Designing a minibinder against a mycobacterial dihydrolipoamide acyltransferase

A lone tryptophan marks the binding site on this target, a dihydrolipoamide acyltransferase sequence from an unclassified Mycobacterium. The surrounding strands and loops mix aliphatic side chains with acidic ones. The binder has 78 residues and meets this surface with two helices and a short strand.

Target sequence: MPFVYKIKIPKLGMAVEAATLSAWLVEDGQTIAAGEPLYVAATDKVDQEITSPVSGVVKLIGVVEENYPAGTLIAEITAQ

Starting binder sequence: SPRRRLVAALRELFYRLTPGARESGPPQIQFVSPAHRAVFRMAARAGNEARKSGSPEALEEAIRIVERAVREVERAQQ

A model of the two together, with the target as the first chain:
């Protein structure tokens, strides 16, 4: 069975409860390698590039310019 | 494909506006300036709208927007 990894918006700082998804650096359905850039998350003060923890096919869920609480599911990566 | 070209262009723009982001240390990213951050955010928003529409014409227009931003950043860095 394929293994689906859940990608969740991270907590970008100790007092930071949410982040804005500012850009996807991959296309929906793209095969991505572990360590490859996946998206940019932003707060008022910090922008952070988030890389994929695994290799697989990406399904994009999160919407650019939406602000999400930390822990919100924004993508899935299906290992093959 | 135009979708893959758009993503590649956005990735290139991002790296040009955040020199040194991948070299070391904590993964916090620093744009060269607030204006550069705004350019990236505008380009990302345009690309997202085009990808949502799925229109080939909209995707090509978004690619032109992003590529123009890359050229302007390149010119300013020379």
């Amino acid at each position: 069975m394929p293994f689906v990894y859940k990608i969740k918006i991270p907590k970008l700082g100790m007092a930071v409860e949410a982040a804005t998804l500012s850009a996807w650096l991959v296309e929906d359905g793209q095969t991505i390698a572990a360590g490859e850039p996946l998206y940019v998350a932003a707060t008022d003060k910090v922008d952070q590039e988030i890389t994929s923890p695994v290799s697989g096919v990406v399904k994009l869920i999160g919407v650019v310019e939406e602000n999400y609480p930390a822990g919100t599911l924004i993508a899935e990566i299906t290992a093959q | 494909s135009p979708r893959r070209r758009l993503v590649a262009a956005l990735r290139e723009l991002f790296y040009r506006l955040t020199p040194g982001a991948r070299e070391s240390g904590p993964p916090q990213i620093q744009f060269v300036s607030p204006a550069h951050r705004a350019v990236f955010r505008m380009a990302a928003r345009a690309g997202n709208e085009a990808r949502k529409s799925g229109s080939p014409e909209a995707l090509e227009e978004a690619i032109r927007i992003v590529e123009r931003a890359v050229r302007e950043v390149e010119r300013a860095q020379q």

All structures here are computed, and every effect on binding is a judgment drawn from a predicted interface rather than a measurement. Each variant is built on the best design so far, called the parent sequence.

1. R41Y/N48L alters the binder's second helix, where Arg41 lies against target Ser22 and pairs with Glu65, and Asn48 touches target Val64. Relative to the parent sequence, the substitutions weaken the predicted association. No reliable pose emerges. Loss of the salt bridge may contribute, but the two effects cannot be separated.

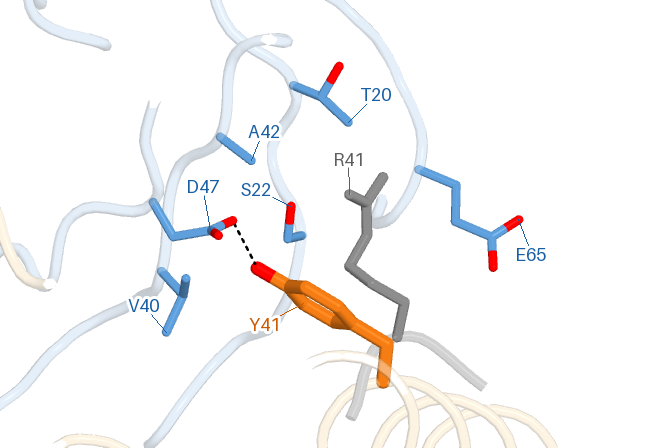
R41Y near target Ser22, Asp47 and Glu65, with the old side chain gray, the new one orange and target residues blue. Each close-up shows one of several predicted models, with close polar atoms joined by dashes; only those that persist from model to model count as bonds in the text.

2. R3K/R41E replaces arginines that form salt bridges with target Glu27 and Glu65, respectively. Computationally, this variant binds less favorably than the parent sequence, and its placement is uncertain. Lysine preserves the positive charge, so the likelier cause is the new glutamate facing an acidic surface.

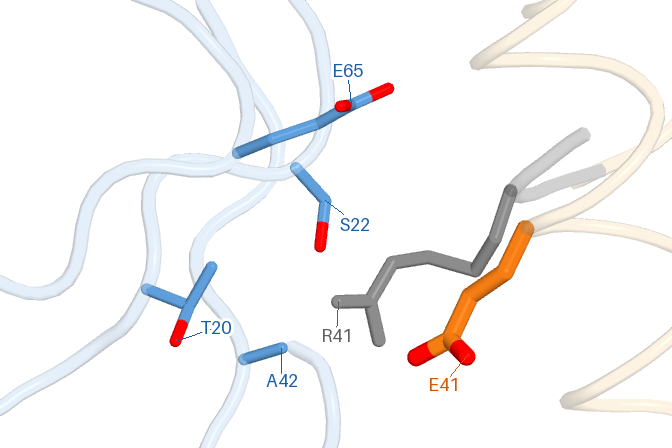
R41E near target Ser22 and Glu65.

3. L10Y/N48D changes a first-helix leucine that grazes target Trp24 and the asparagine beside target Val64. Compared with the parent sequence, the variant shows a loss of predicted affinity. It has no dependable pose, though a bulkier ring or an added negative charge could be responsible.

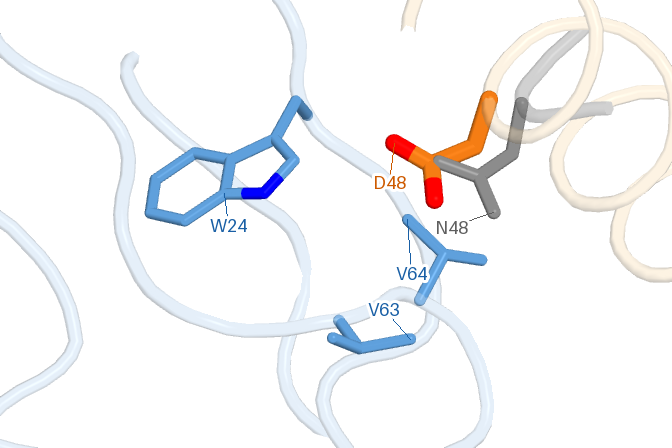
N48D near target Trp24, Val63 and Val64.

4. F40Y adds a hydroxyl to a second-helix ring resting on target Ala23 and Val40. The substitution weakens the modelled association, leaving no well-defined complex. This nonpolar patch probably offers the hydroxyl too little room or no hydrogen-bond partner.

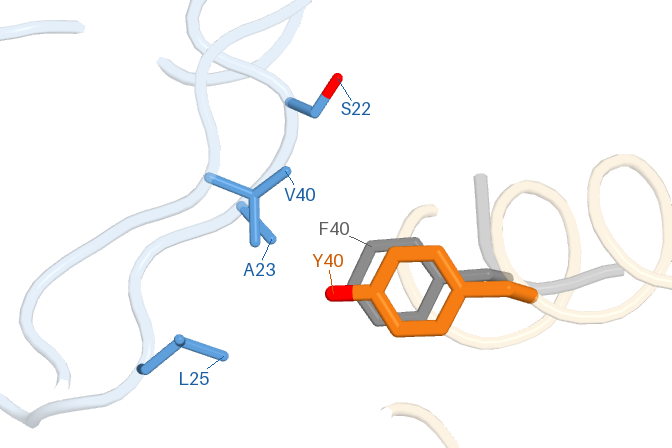
F40Y near target Ala23, Leu25 and Val40.

5. R37P/R51I removes two second-helix arginines. Arg37 bonds to the target's Thr43 backbone and Asp47 carboxylate, and Arg51 to its Val26 backbone and Glu27 carboxylate. Computationally, the variant compares unfavorably with the parent sequence and cannot be placed reliably. Neither replacement can form a salt bridge, and proline may also disturb the helix.

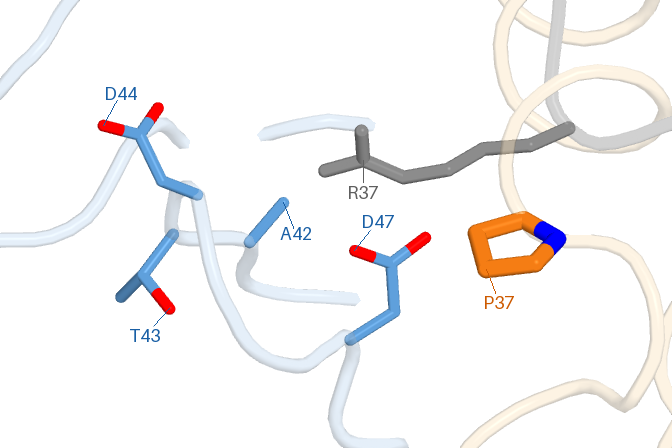
R37P near target Thr43, Asp44 and Asp47.

6. T18I/P27G/F31E/K52R spans a loop, the strand and the second helix. Binder Thr18 and Lys52 have no steady partners, Pro27 brushes target Gln48 and Glu49, and Phe31 leans on target Asp47. The variant shows a gain in predicted affinity and becomes the parent sequence. The pose shifts: Gly27 makes backbone hydrogen bonds to target Thr51 and Ser52, Glu31 meets target Val46, and Ile18 and Arg52 make only glancing contact. Binder Arg41 now pairs with target Asp47, while binder Ile29 loses its backbone bond to that residue. Replacing proline supplies an amide hydrogen and flexibility, which may let the strand realign, although no substitution is tested alone.

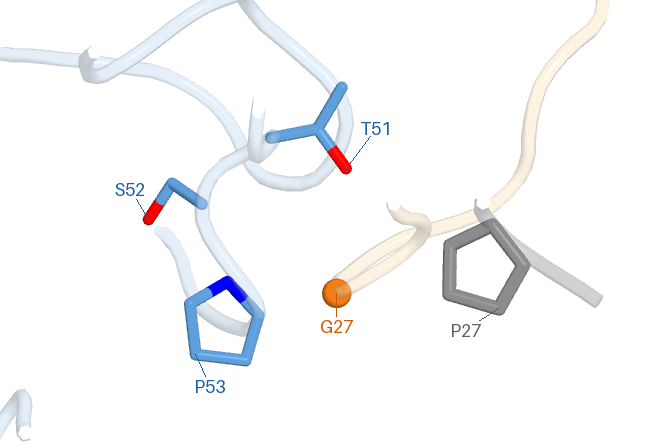
P27G near target Thr51, Ser52 and Pro53, with the old binder laid onto the new pose.

7. Q30H changes a binder strand residue whose backbone pairs with that of target Glu49. Relative to the parent sequence, it strengthens the predicted association and is carried forward. His30 keeps the same backbone pairing, so that contact does not explain the gain.

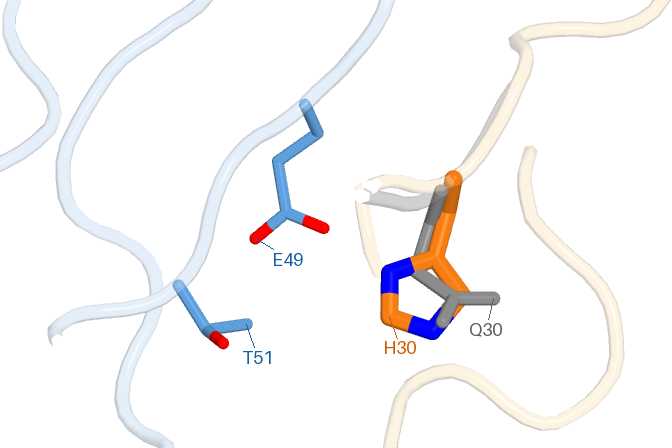
Q30H near target Glu49 and Thr51.

8. Q28V/R37Y replaces Gln28, whose backbone bonds to target Thr51, and Arg37, which now bonds to the target backbone from Thr43 to Lys45 and pairs with Asp47. Computationally, the variant binds less favorably than the parent sequence. Val28 preserves the backbone bonds. Tyr37 lies on target Val46 and Asp47 and still bonds to Lys45, but loses the salt bridge and the other loop bonds, which probably accounts for the decline.

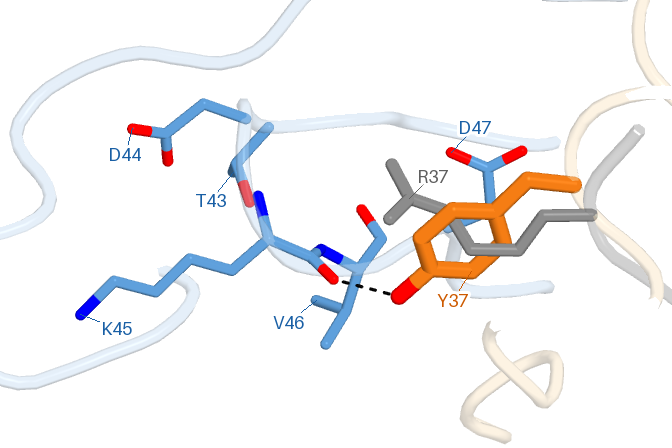
R37Y beside the target segment from Thr43 to Asp47.

9. A8E puts a charge at a first-helix position with no persistent target contact. Compared with the parent sequence, predicted affinity is essentially unchanged, and the substitution is not kept. Glu8 also finds no partner, suggesting that it faces solvent.

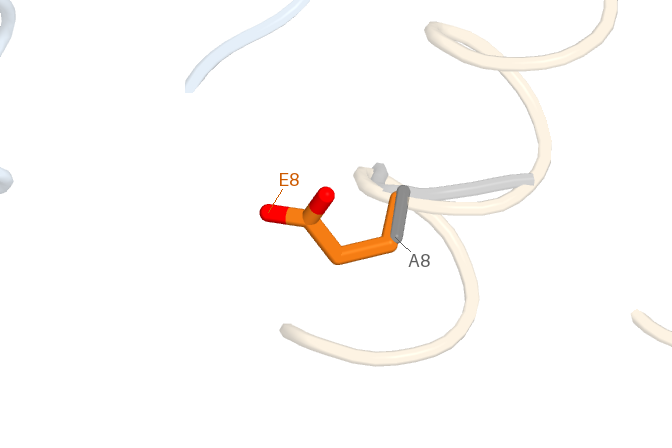
A8E, with no target residue close enough to be drawn.

10. L10I/R11L/P26M/R37H again replaces the arginine at the target's Thr43 loop. Of the others, Leu10 grazes target Leu25, Arg11 bonds to the target's Leu25 and Pro37 backbones and pairs with Glu36, and Pro26 rests on target Ala34 and Pro53. The substitutions greatly weaken the predicted association. In a shifted pose, Ile10 and Met26 make only faint contact, Leu11 keeps only nonpolar contacts, and His37 hydrogen-bonds to target Thr43 and Asp47 without a salt bridge. Binder Gly25 and Gly27 release target Thr51, so displacement of the strand may add to the cost.

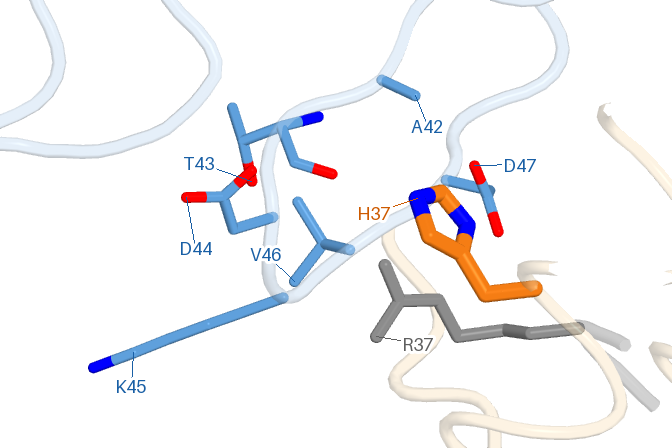
R37H near target Thr43, Lys45 and Asp47.

11. P26R/Q28K/R41M/R51L changes the same loop proline, the glutamine paired with target Thr51, and the arginines that form salt bridges with target Asp47 and Glu27. Computationally, the variant binds far less favorably than the parent sequence. No trustworthy pose remains, but exchanging charged partners for nonpolar side chains is a plausible cause.

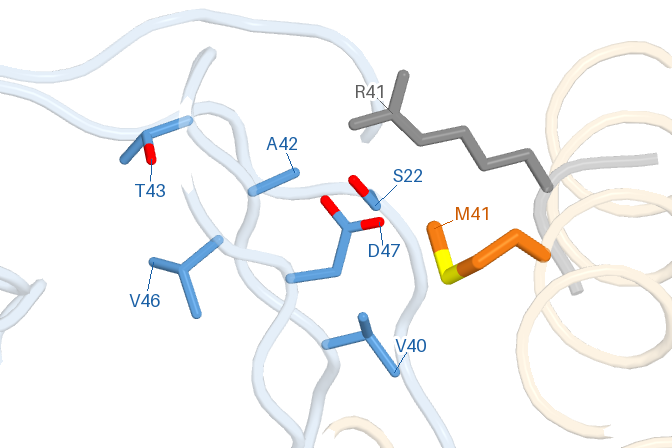
R41M near target Ser22, Thr43 and Asp47.

12. R11S/F14V shortens two first-helix side chains: Arg11, which engages target Leu25, Glu36 and Pro37, and Phe14, which lies on target Glu49. The variant shows a large gain in predicted affinity and becomes the parent sequence. Ser11 only brushes the target, while Val14 contacts target Leu25 and Glu49. Binder Arg4 gains contact with target Gln30, and Arg51 bonds to the target's Val26 backbone. Smaller side chains may let the helices settle better despite the lost salt bridge, though neither substitution can be credited alone.

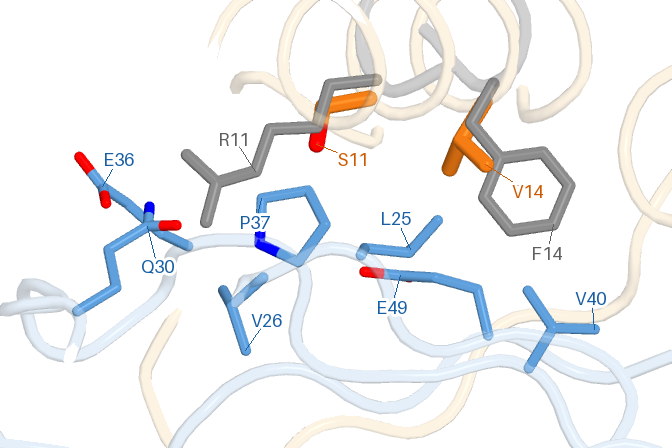
R11S/F14V near target Leu25, Glu36, Pro37 and Glu49.

13. R41Y, now on its own, replaces an arginine that bonds to the target's Thr43 backbone and pairs with Asp47. Relative to the parent sequence, it sharply weakens the modelled association. Tyr41 makes no lasting contact, and binder Arg37 loses its bond to target Asp44. The two arginines appear to hold this acidic loop jointly.

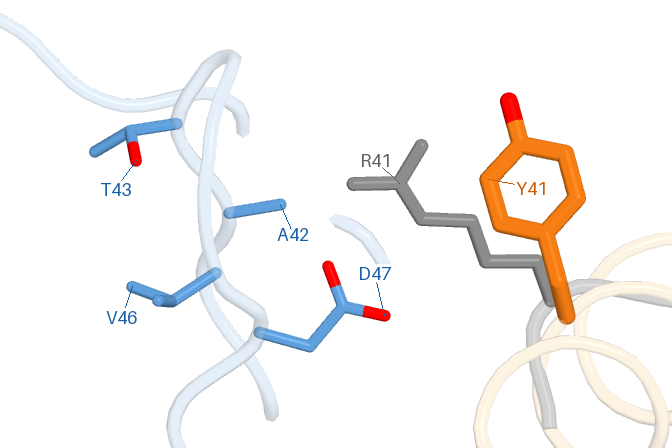
R41Y near target Ala42, Thr43, Val46 and Asp47.

14. I29S/H30S/H36D/N48Q alters the strand, a loop and the second helix. Ile29 nestles against target Pro10, Gln48 and Ile50; His30 bonds to target Glu49; His36 has no steady partner; and Asn48 bonds to target Ser22 and Glu65 while touching Val64. Computationally, the variant binds much less favorably than the parent sequence. The pose shifts, with Ser29 grazing target Val46, Ser30 pairing with target Asp47, and Gln48 retaining only target Val64. Losing the isoleucine's nonpolar bulk may let the strand slip out of register.

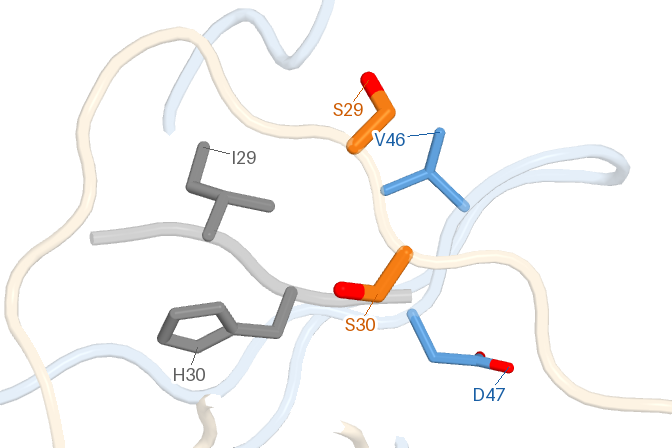
I29S/H30S near target Val46 and Asp47, with the old binder laid onto the new pose.

15. G27E/V32E changes both ends of the binder strand, where Gly27 bonds to target Thr51 and Ser52 and Val32 pairs with the backbone of target Asp47. Compared with the parent sequence, the variant shows a loss of predicted affinity. Glu27 has no stable contact, and Glu32 bonds to the backbone of target Asp47 but sits near its negative charge. Lost strand pairing and repulsion may both contribute.

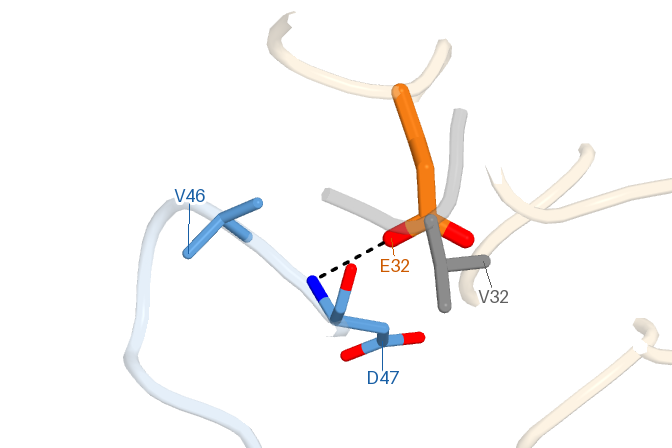
V32E near target Val46 and Asp47, with the old binder laid onto the new pose.

16. V7W enlarges a first-helix residue seated on target Leu25, Val26 and Glu27. Relative to the parent sequence, it greatly weakens the predicted association. Trp7 bonds to the target's Leu25 backbone and reaches its Gln30, but binder Arg4 loses target Gln30 and Arg51 loses its bond to target Val26. The indole is probably too large to fit without displacing its neighbors.

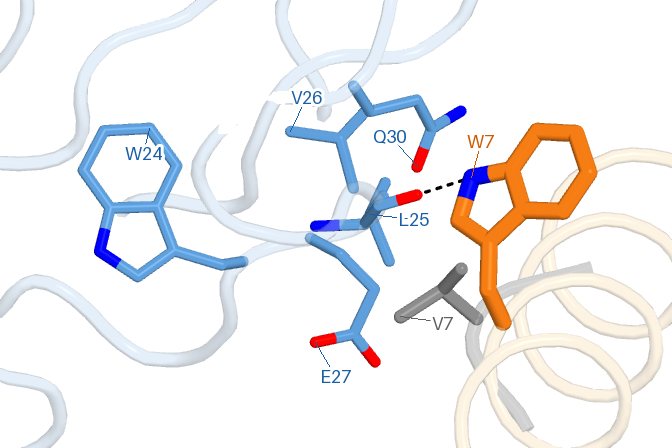
V7W near target Leu25, Val26, Glu27 and Gln30.

The best design overall is variant 12, which carries R11S/F14V/T18I/P27G/Q30H/F31E/K52R. It is predicted to bind far better than the starting design, with a confidently modelled interface.

Final binder sequence: SPRRRLVAALSELVYRLIPGARESGPGQIHEVSPAHRAVFRMAARAGNEARRSGSPEALEEAIRIVERAVREVERAQQ

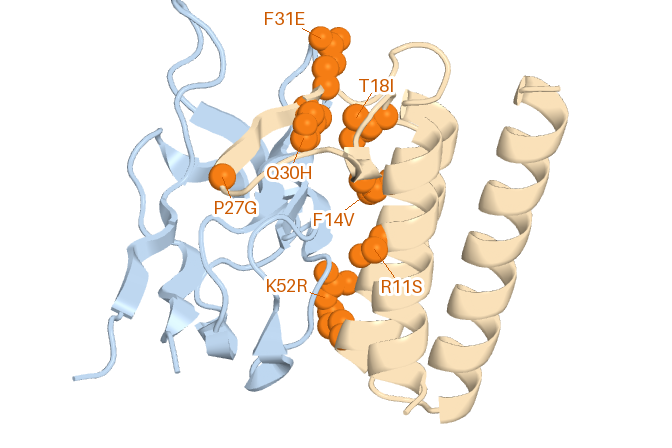
The final complex, with the target pale blue, the binder pale orange and side chains that differ from the start as orange spheres.

The predictions favor a binder whose backbone, from Gly25 to Val32, hydrogen-bonds along the target from Ser52 to Asp47. The preferred strand has glycine at 27, a nonpolar isoleucine at 29 and histidine at 30. They also favor positive charge opposite the target's carboxylates: binder Arg37 and Arg41 at target Asp47 and the adjoining loop, Arg3 and Arg51 at target Glu27, and Arg52, supported by the neutral Asn48, at target Glu65.

On the binder's first helix, the predictions favor compact side chains near target Leu25, namely valine at 7 and the combination of Ser11 and Val14. On the second, they favor a plain phenyl ring at 40 against target Val40. They argue against a bulky ring at binder position 7 and tyrosine at 40 or 41. Less directly, because these substitutions come in groups, they disfavor replacing Arg37 or placing acidic side chains at binder positions 27, 32, 41 and 48.